# Minibinder substitutions against lysine N-acyltransferase MbtK

The target is lysine N-acyltransferase MbtK from Actinomycetes.

Target sequence: MPDRAPATPATGRGSLTFRPLVRADFPLLLTWLRAPHVRAWWRGGPTTLDGVEREYGPQVDGTDPTRCFVLHLDGTPIGLFQCYRHADNPDWDRAVGVPAAAGLDYLIGEPDRCGAGIGSAAITAFTATMFGLYPEVDAIVSVPQRDNRPSCRVLEKAGFTLLEERLVDSDDPSDSGVSAIYALRRTAPPAG

Starting minibinder: MSEDLKRQLEKYKSPEVKRIIAELYNELEARGKENGWELLGAEFIVDEETGEITMFAEFFLDN

Predicted structure:
């Protein structure tokens, strides 16, 4: 558990930056993927640098259409955000069943630096970016395990609505839990 | 259009890149207002050849 040092609550000024993932980030990403608080929910992630290269190298090179960004808070990297079109992932698209959707996954690698409200602010900023990146998409979907209560609360605070809870068809043998299917609709069509 | 957004758009020639930046900026501002967050400033850096986007945003959070 984090030390008594107070996490700054959501009060005050902060600077968020989303930078495209590059290979120079891979050692840090590996550190995060090995951390127990990440491994509890980010299932099947690589635990070696070679594994990180195999999974994320194609995304950096553009041969995998998934996009990954490193979230910085006041210049310090604290997490990874990833987005993808459901249309590029047809088995997942079918399993989730939300039409015209893009997917959001994220991890916070430095939870001690992430005060209350920073997670939902980051998701708010990232989903705005996703809607700009994917103009054809009507909804952003995130599918945490239901028992990941902190992630569910952060999504709700960021404006996501719970659509349903169910087992989602997945080949991952470590996925034994009920998924919460959250969606965020595009705010409104641009004026004019 | 905010003066900050106008300044950013002047950096680019491509109408498509300008449209993307304007959509990103407007959505970020609108989403912040809906959630009670004040957007203090944002910058989008778009590589016109690759389409890579870096987003910088400063928020004031009072909850």
């Amino acid at each position: 558990m984090p030390d008594r040092a107070p996490a700054t609550p959501a009060t005050g000024r902060g600077s968020l930056t989303f930078r495209p993932l590059v290979r120079a980030d891979f050692p840090l990403l590996l550190t995060w993927l090995r951390a127990p608080h990440v491994r509890a929910w980010w299932r099947g992630g690589p635990t070696t640098l070679d594994g990180v290269e195999r999974e994320y190298g194609p995304q950096v090179d553009g041969t995998d259409p998934t996009r990954c960004f490193v979230l910085h808070l006041d210049g310090t990297p604290i997490g990874l955000f990833q987005c993808y079109r459901h249309a590029d992932n047809p088995d997942w698209d079918r399993a989730v069943g939300v039409p015209a959707a893009a997917g959001l996954d994220y991890l916070i690698g430095e939870p001690d630096r992430c005060g209350a409200g920073i997670g939902s602010a980051a998701i708010t900023a990232f989903t705005a970016t996703m809607f700009g990146l994917y103009p054809e998409v009507d909804a952003i979907v995130s599918v945490p395990q239901r028992d990941n209560r902190p992630s569910c609360r952060v999504l709700e605070k960021a404006g996501f609505t719970l659509l349903e809870e169910r087992l989602v068809d997945s080949d991952d043998p470590s996925d034994s839990g009920v998924s919460a299917i959250y969606a965020l609709r595009r705010t409104a069509p641009p004026a004019g | 259009m905010s003066e900050d957004l106008k300044r950013q758009l002047e950096k680019y020639k491509s109408p498509e890149v300008k449209r993307i930046i304007a959509e990103l900026y407007n959505e970020l501002e609108a989403r912040g207002k809906e959630n009670g967050w004040e957007l203090l400033g944002a910058e989008f850096i778009v590589d016109e050849e690759t389409g890579e986007i870096t987003m910088f945003a400063e928020f004031f959070l009072d909850n």

Every structure and every change in binding described here is computed, with no measurement behind it.

## The binder's loops and the area around target R13

Round 1 pairs W37Y with L61F, both in binder loops, and predicted affinity stays about level. Binder W37 rests against target S120, A121 and T124. The tyrosine gives up T124 but reaches target G117 and hydrogen bonds to its backbone. At binder position 61, phenylalanine keeps the backbone hydrogen bond to target G12 and trades packing on target A10 for G12, R13 and I118, while binder F60 loses touch with R13. The gains and losses may simply cancel. The starting design remains the parent, the best design so far, on which the next variant is built.

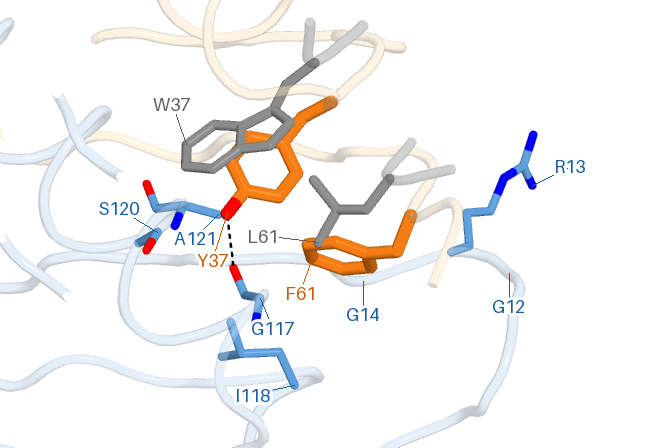
W37Y and L61F near target G12, R13, G117, I118 and A121, with old side chains in gray, new ones in orange and target residues in blue. In every panel, a dashed line is a polar contact in that particular model; the description keeps to bonds found in a majority of the models.

Round 2 makes E58S in the binder's second strand, and the variant is predicted to bind worse. The glutamate forms a salt bridge with target R13, which a short, neutral serine cannot reproduce. However, the model cannot place this variant reliably, so it is unclear whether charge, side-chain size or support for the strand is what goes missing. E58 stays.

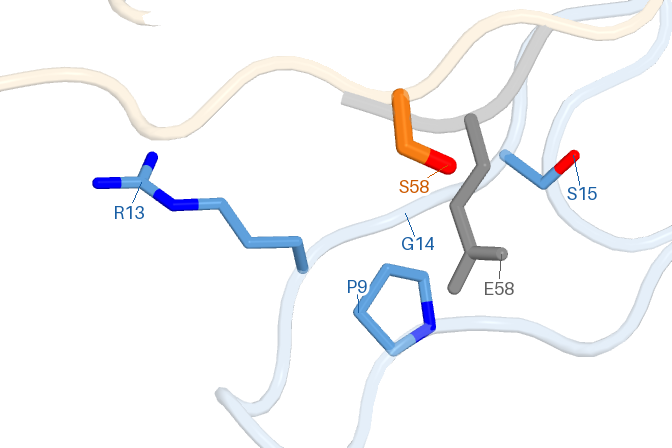
E58S beside target R13, G14 and S15.

In round 3, L40W in the binder's first strand underperforms in silico. The leucine lies against target R13, the same arginine that binder E58 engages. A bulky indole might crowd that arrangement, although there is no trustworthy structure of the variant to confirm it. The parent keeps its leucine.

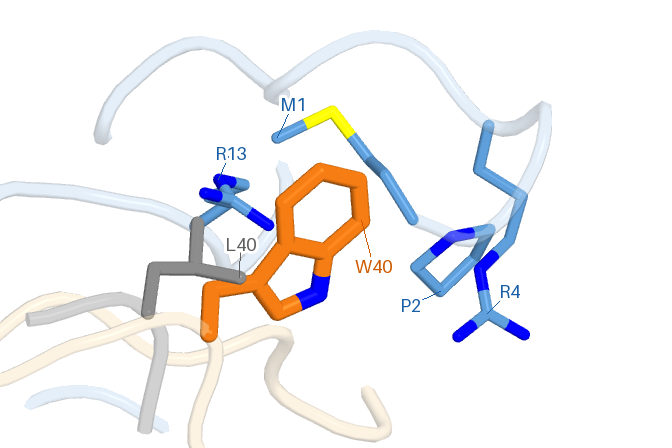
L40W with target M1, P2, R4 and R13.

## Helix 2, its adjoining loop and strand 2

Round 4 puts R31Y into the binder's second helix, a substitution that is expected to hurt. The arginine leans on target L184 and hydrogen bonds to the backbone of target R185. Its flexible stem and polar tip can do both jobs at once, which is probably harder for a rigid ring. The tyrosine variant's placement is uncertain, and it is dropped.

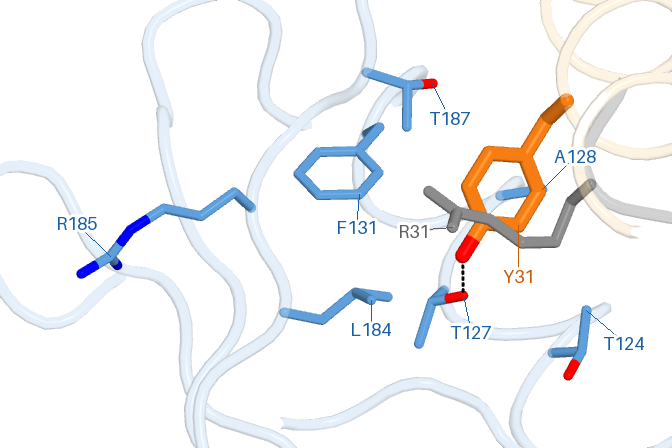
R31Y among target T124, A128, L184, R185 and T187.

With F56T in round 5, predicted affinity rises sharply. This position is in the binder's second strand, which pairs backbone to backbone with the target strand running through G14, L16 and F18. The phenylalanine lies across target T17 and R19, whereas threonine hydrogen bonds to T17. A small polar side chain plausibly suits these polar neighbours better than a large hydrophobic ring, and threonine's branched shape is generally comfortable in a strand. F56T becomes part of the parent.

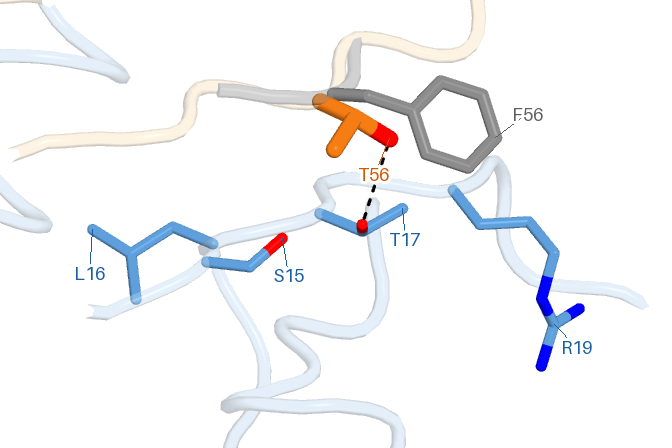
F56T opposite target S15, L16, T17 and R19.

Round 6 tries W37L in the loop after the binder's second helix, with no appreciable change in predicted binding. Leucine covers target A121 and T124 just as tryptophan does in this parent, suggesting that the patch has no need for a large ring. Elsewhere, binder N35 gains a hydrogen bond to the backbone of target A158, and binder F59 loses contact with target S15. The parent is unchanged.

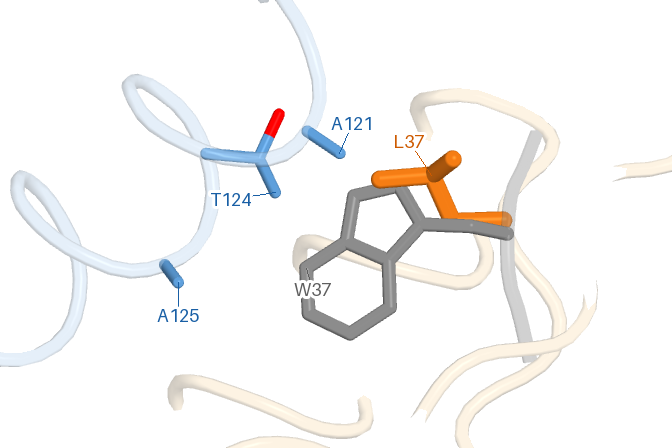
W37L against target A121, T124 and A125.

## Along the paired strands

Round 7 combines T56I and F59Y in the binder's second strand, and the pair is predicted to bind far worse. Isoleucine still touches target T17 but has no hydroxyl to bond with it. The tyrosine reproduces the contacts of binder F59, namely a backbone hydrogen bond to target G14 and packing against target G14, S15, L16 and I118. That makes the lost bond at position 56 the natural suspect. Still, a tyrosine hydroxyl near hydrophobic side chains could carry its own cost, and neither substitution is tested alone. Both are discarded.

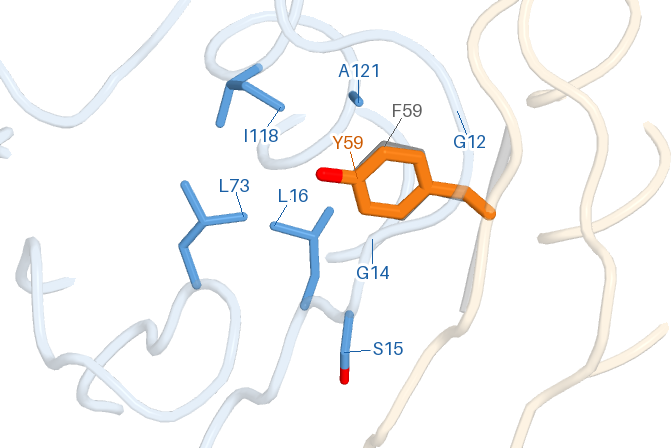
F59Y near target G14, S15, L16 and I118.

A57G, in round 8, makes predicted affinity fall steeply. Binder A57 sits in the middle of the pairing, where its backbone hydrogen bonds to that of target L16. Glycine has the atoms to make the same bond, but its flexibility raises the cost of holding a strand in shape. A loosened strand is a reasonable inference, though the variant yields no dependable bound structure. The alanine is retained.

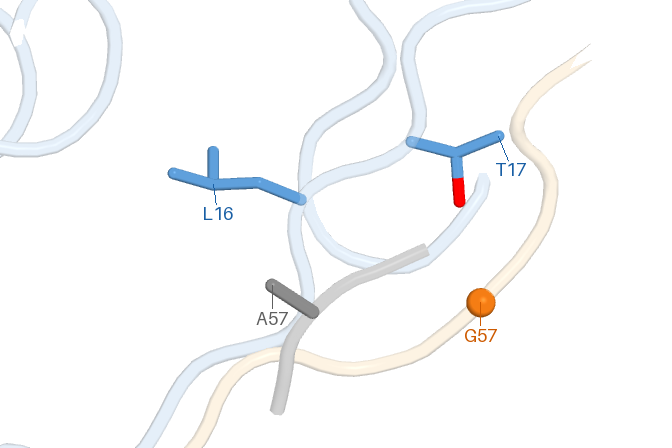
A57G beside target L16 and T17, with the variant laid onto the parent's pose.

Round 9 returns to binder position 58 with E58F, which performs about like the parent in silico. The salt bridge to target R13 disappears and the ring settles against target S15. Binder T56 also picks up packing on target T17, and binder L61 on target I118. Read alongside E58S, made on an earlier parent, this suggests that the charge is dispensable if the replacement is large enough to offer other contacts. With nothing gained overall, E58 stays.

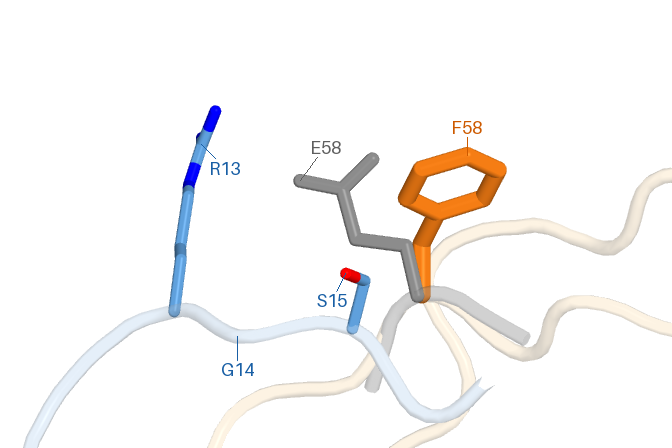
E58F next to target R13, G14 and S15.

## Where helix meets helix

Round 10 introduces L24A in the binder's second helix, and it outperforms the parent in silico by a wide margin. The leucine presses on target T129 and G132, while alanine only grazes these two and target A128. The gains appear at other binder residues: I20 now reaches target G132, E27 packs against target R186, and L28 meets target T124. On the strand side, binder T54 and F60 lose their contacts with target R19 and R13, respectively.

A likely reading is that leucine acts as a spacer, and trimming it lets the binder helix sit more snugly on a target surface built of small residues. L24A is carried forward with F56T.

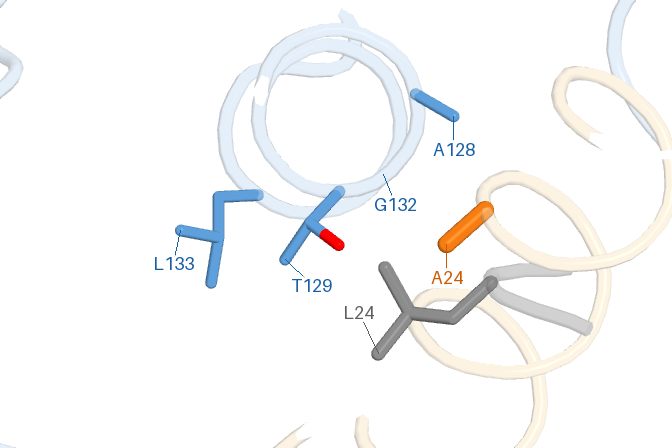
L24A facing target A128, T129, G132 and L133.

In round 11, R31M in the binder's second helix comes with F44I in its first strand, and predicted affinity falls. In this parent, binder R31 hydrogen bonds to target T127 and the backbone of T124, and packs against target T124, L184 and T187. Methionine touches target T124, A128 and L184 but makes neither bond. Binder F44 only brushes target T129, and isoleucine there has no consistent target contact.

Binder I53 gains target L133, but binder E27 loses its packing on target R186 and its bond to the T187 backbone, and binder L28 loses target T124. The thinner polar network could explain the result and would agree with R31Y, but an effect of F44I on the binder's own fold cannot be excluded. Neither is kept.

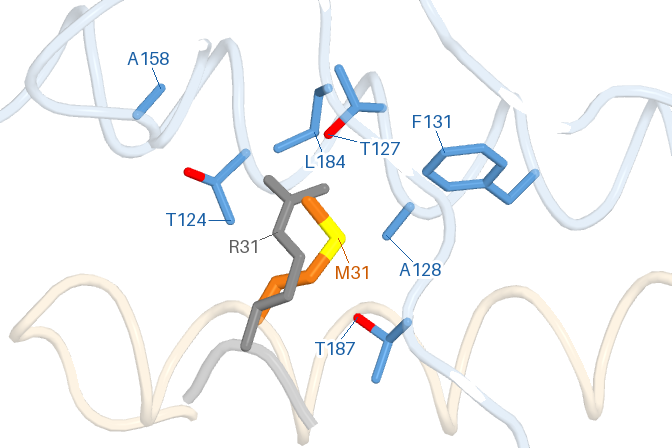
R31M among target T124, T127, A128, L184 and T187.

Round 12 tests E27M on the same binder helix, and predicted binding is essentially unchanged. The glutamate hydrogen bonds to target T187 and to the backbone of T187 and A188, while packing against target A128, F131, R186 and T187. Methionine retains only the packing on A128 and F131. Binder L28 and A30 also lose contacts, but binder N35 gains a hydrogen bond to target T124, and binder T54 and F60 recover target R19 and R13. These shifts may compensate, or the glutamate's bonds may be worth little after the cost of shedding water from its charge. The parent stands.

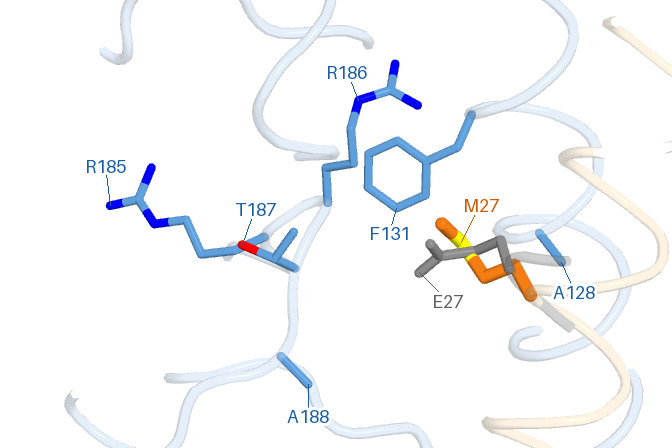
E27M near target A128, F131, R186, T187 and A188.

## Strand and helix contacts around target A125 to L133

M55I, in the binder's second strand, comes out even with the parent in silico in round 13. Both residues pair with the backbone of target F18 and pack against that residue. Methionine also touches target A125, whereas isoleucine touches target T129. The site between the target's strand and helix seems to accept either hydrophobic shape, and M55 remains.

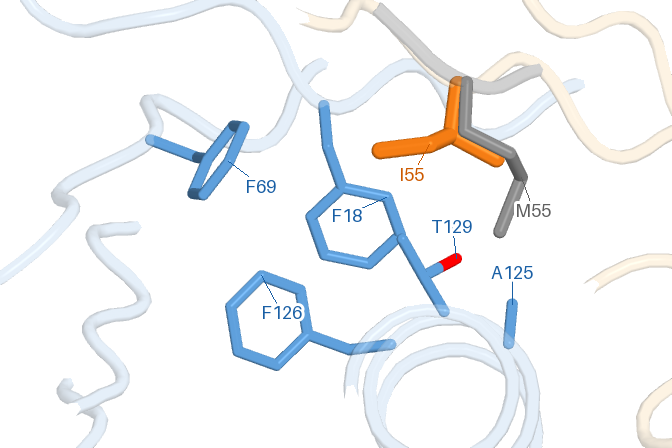
M55I with target F18, F69, A125 and T129.

Round 14 joins E27Q in the binder's second helix with W37L in the following loop, and together they are expected to help. Glutamine keeps the packing on target A128, F131 and T187 and the hydrogen bond to the T187 backbone, while giving up the glutamate's other contacts. Leucine again covers target A121 and T124. Binder R31 exchanges packing on target T187 for hydrogen bonds to T187 and the backbone of target R185. Binder E23 gains contact with target G132, and binder E58 loses its bond and packing with target S15.

Glutamine may offer a useful hydrogen bond without the cost of partly burying a charge. Yet W37L has been tested alone only on an earlier parent, where it made little difference, so the benefit cannot be firmly assigned to either substitution. Both enter the parent.

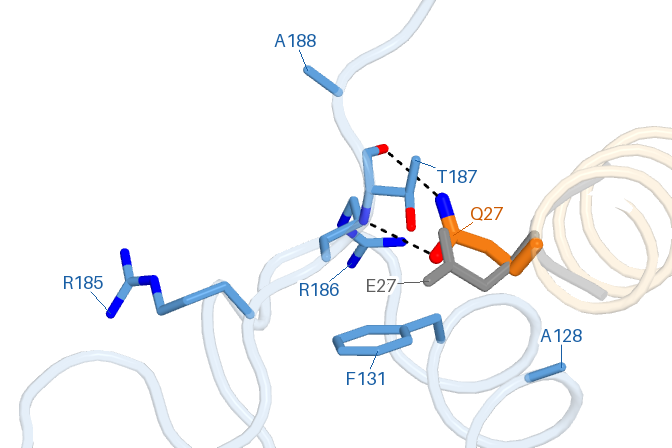
E27Q near target A128, F131, R185 and T187.

Round 15 makes I20M, earlier in the binder's second helix, and predicted affinity holds steady. Both side chains lie against target G132 and L133, so methionine's extra reach appears to find nothing new. I20 is kept.

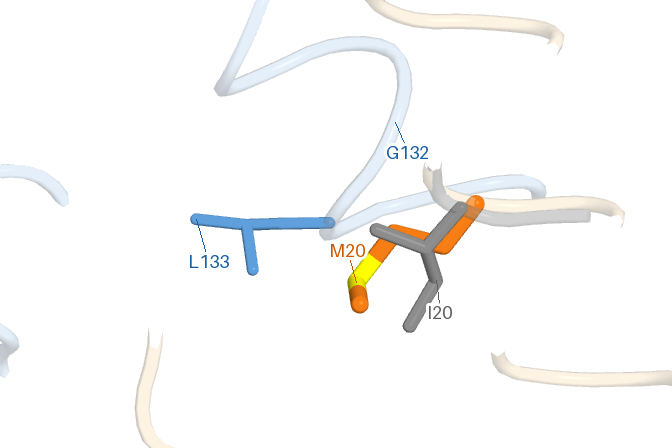
I20M against target G132 and L133.

## The interface as a whole

The best design carries L24A, E27Q, W37L and F56T. It is predicted to bind far better than the starting design, and its interface is modelled with confidence.

Final sequence: MSEDLKRQLEKYKSPEVKRIIAEAYNQLEARGKENGLELLGAEFIVDEETGEITMTAEFFLDN

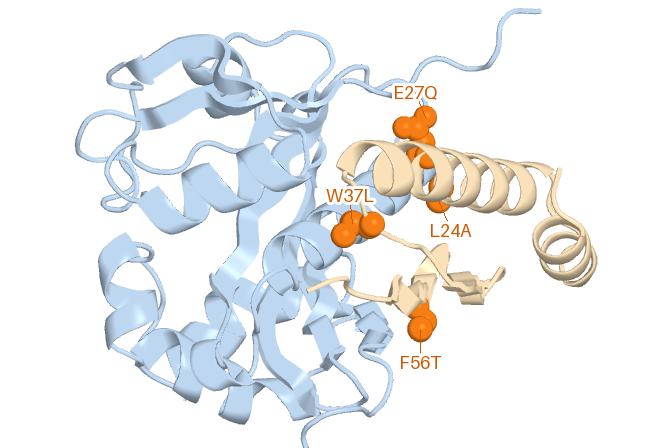
The whole final complex, with the target in pale blue, the binder in pale orange and the side chains that differ from the start as orange spheres.

For MbtK, the predictions favor a binder that extends the target's sheet and lays a helix along the neighbouring target helix. Binder M55, A57, F59 and L61 supply the backbone pairing, with target F18, L16, G14 and G12, respectively. Along this strand, the preferred side chains are a hydrophobic one at 55, threonine at 56 to bond with target T17, and alanine rather than glycine at 57. Position 58 accepts glutamate or phenylalanine but fares worse with serine, and nearby position 40 does better with leucine than with tryptophan. The T56I and F59Y combination is one to avoid.

On the binder's helix, the predictions favor a small residue at 24, facing target T129 and G132, with hydrophobic packing from positions 20 and 28 on either side. Glutamine at 27 with leucine at loop position 37 is the best combination tried. Arginine is preferred at 31, where it can both pack against target L184 and donate hydrogen bonds, and both variants that replace it underperform in silico. Added bulk brings no predicted benefit in this series, and the largest computed gains come from smaller side chains that appear to match the surface opposite them.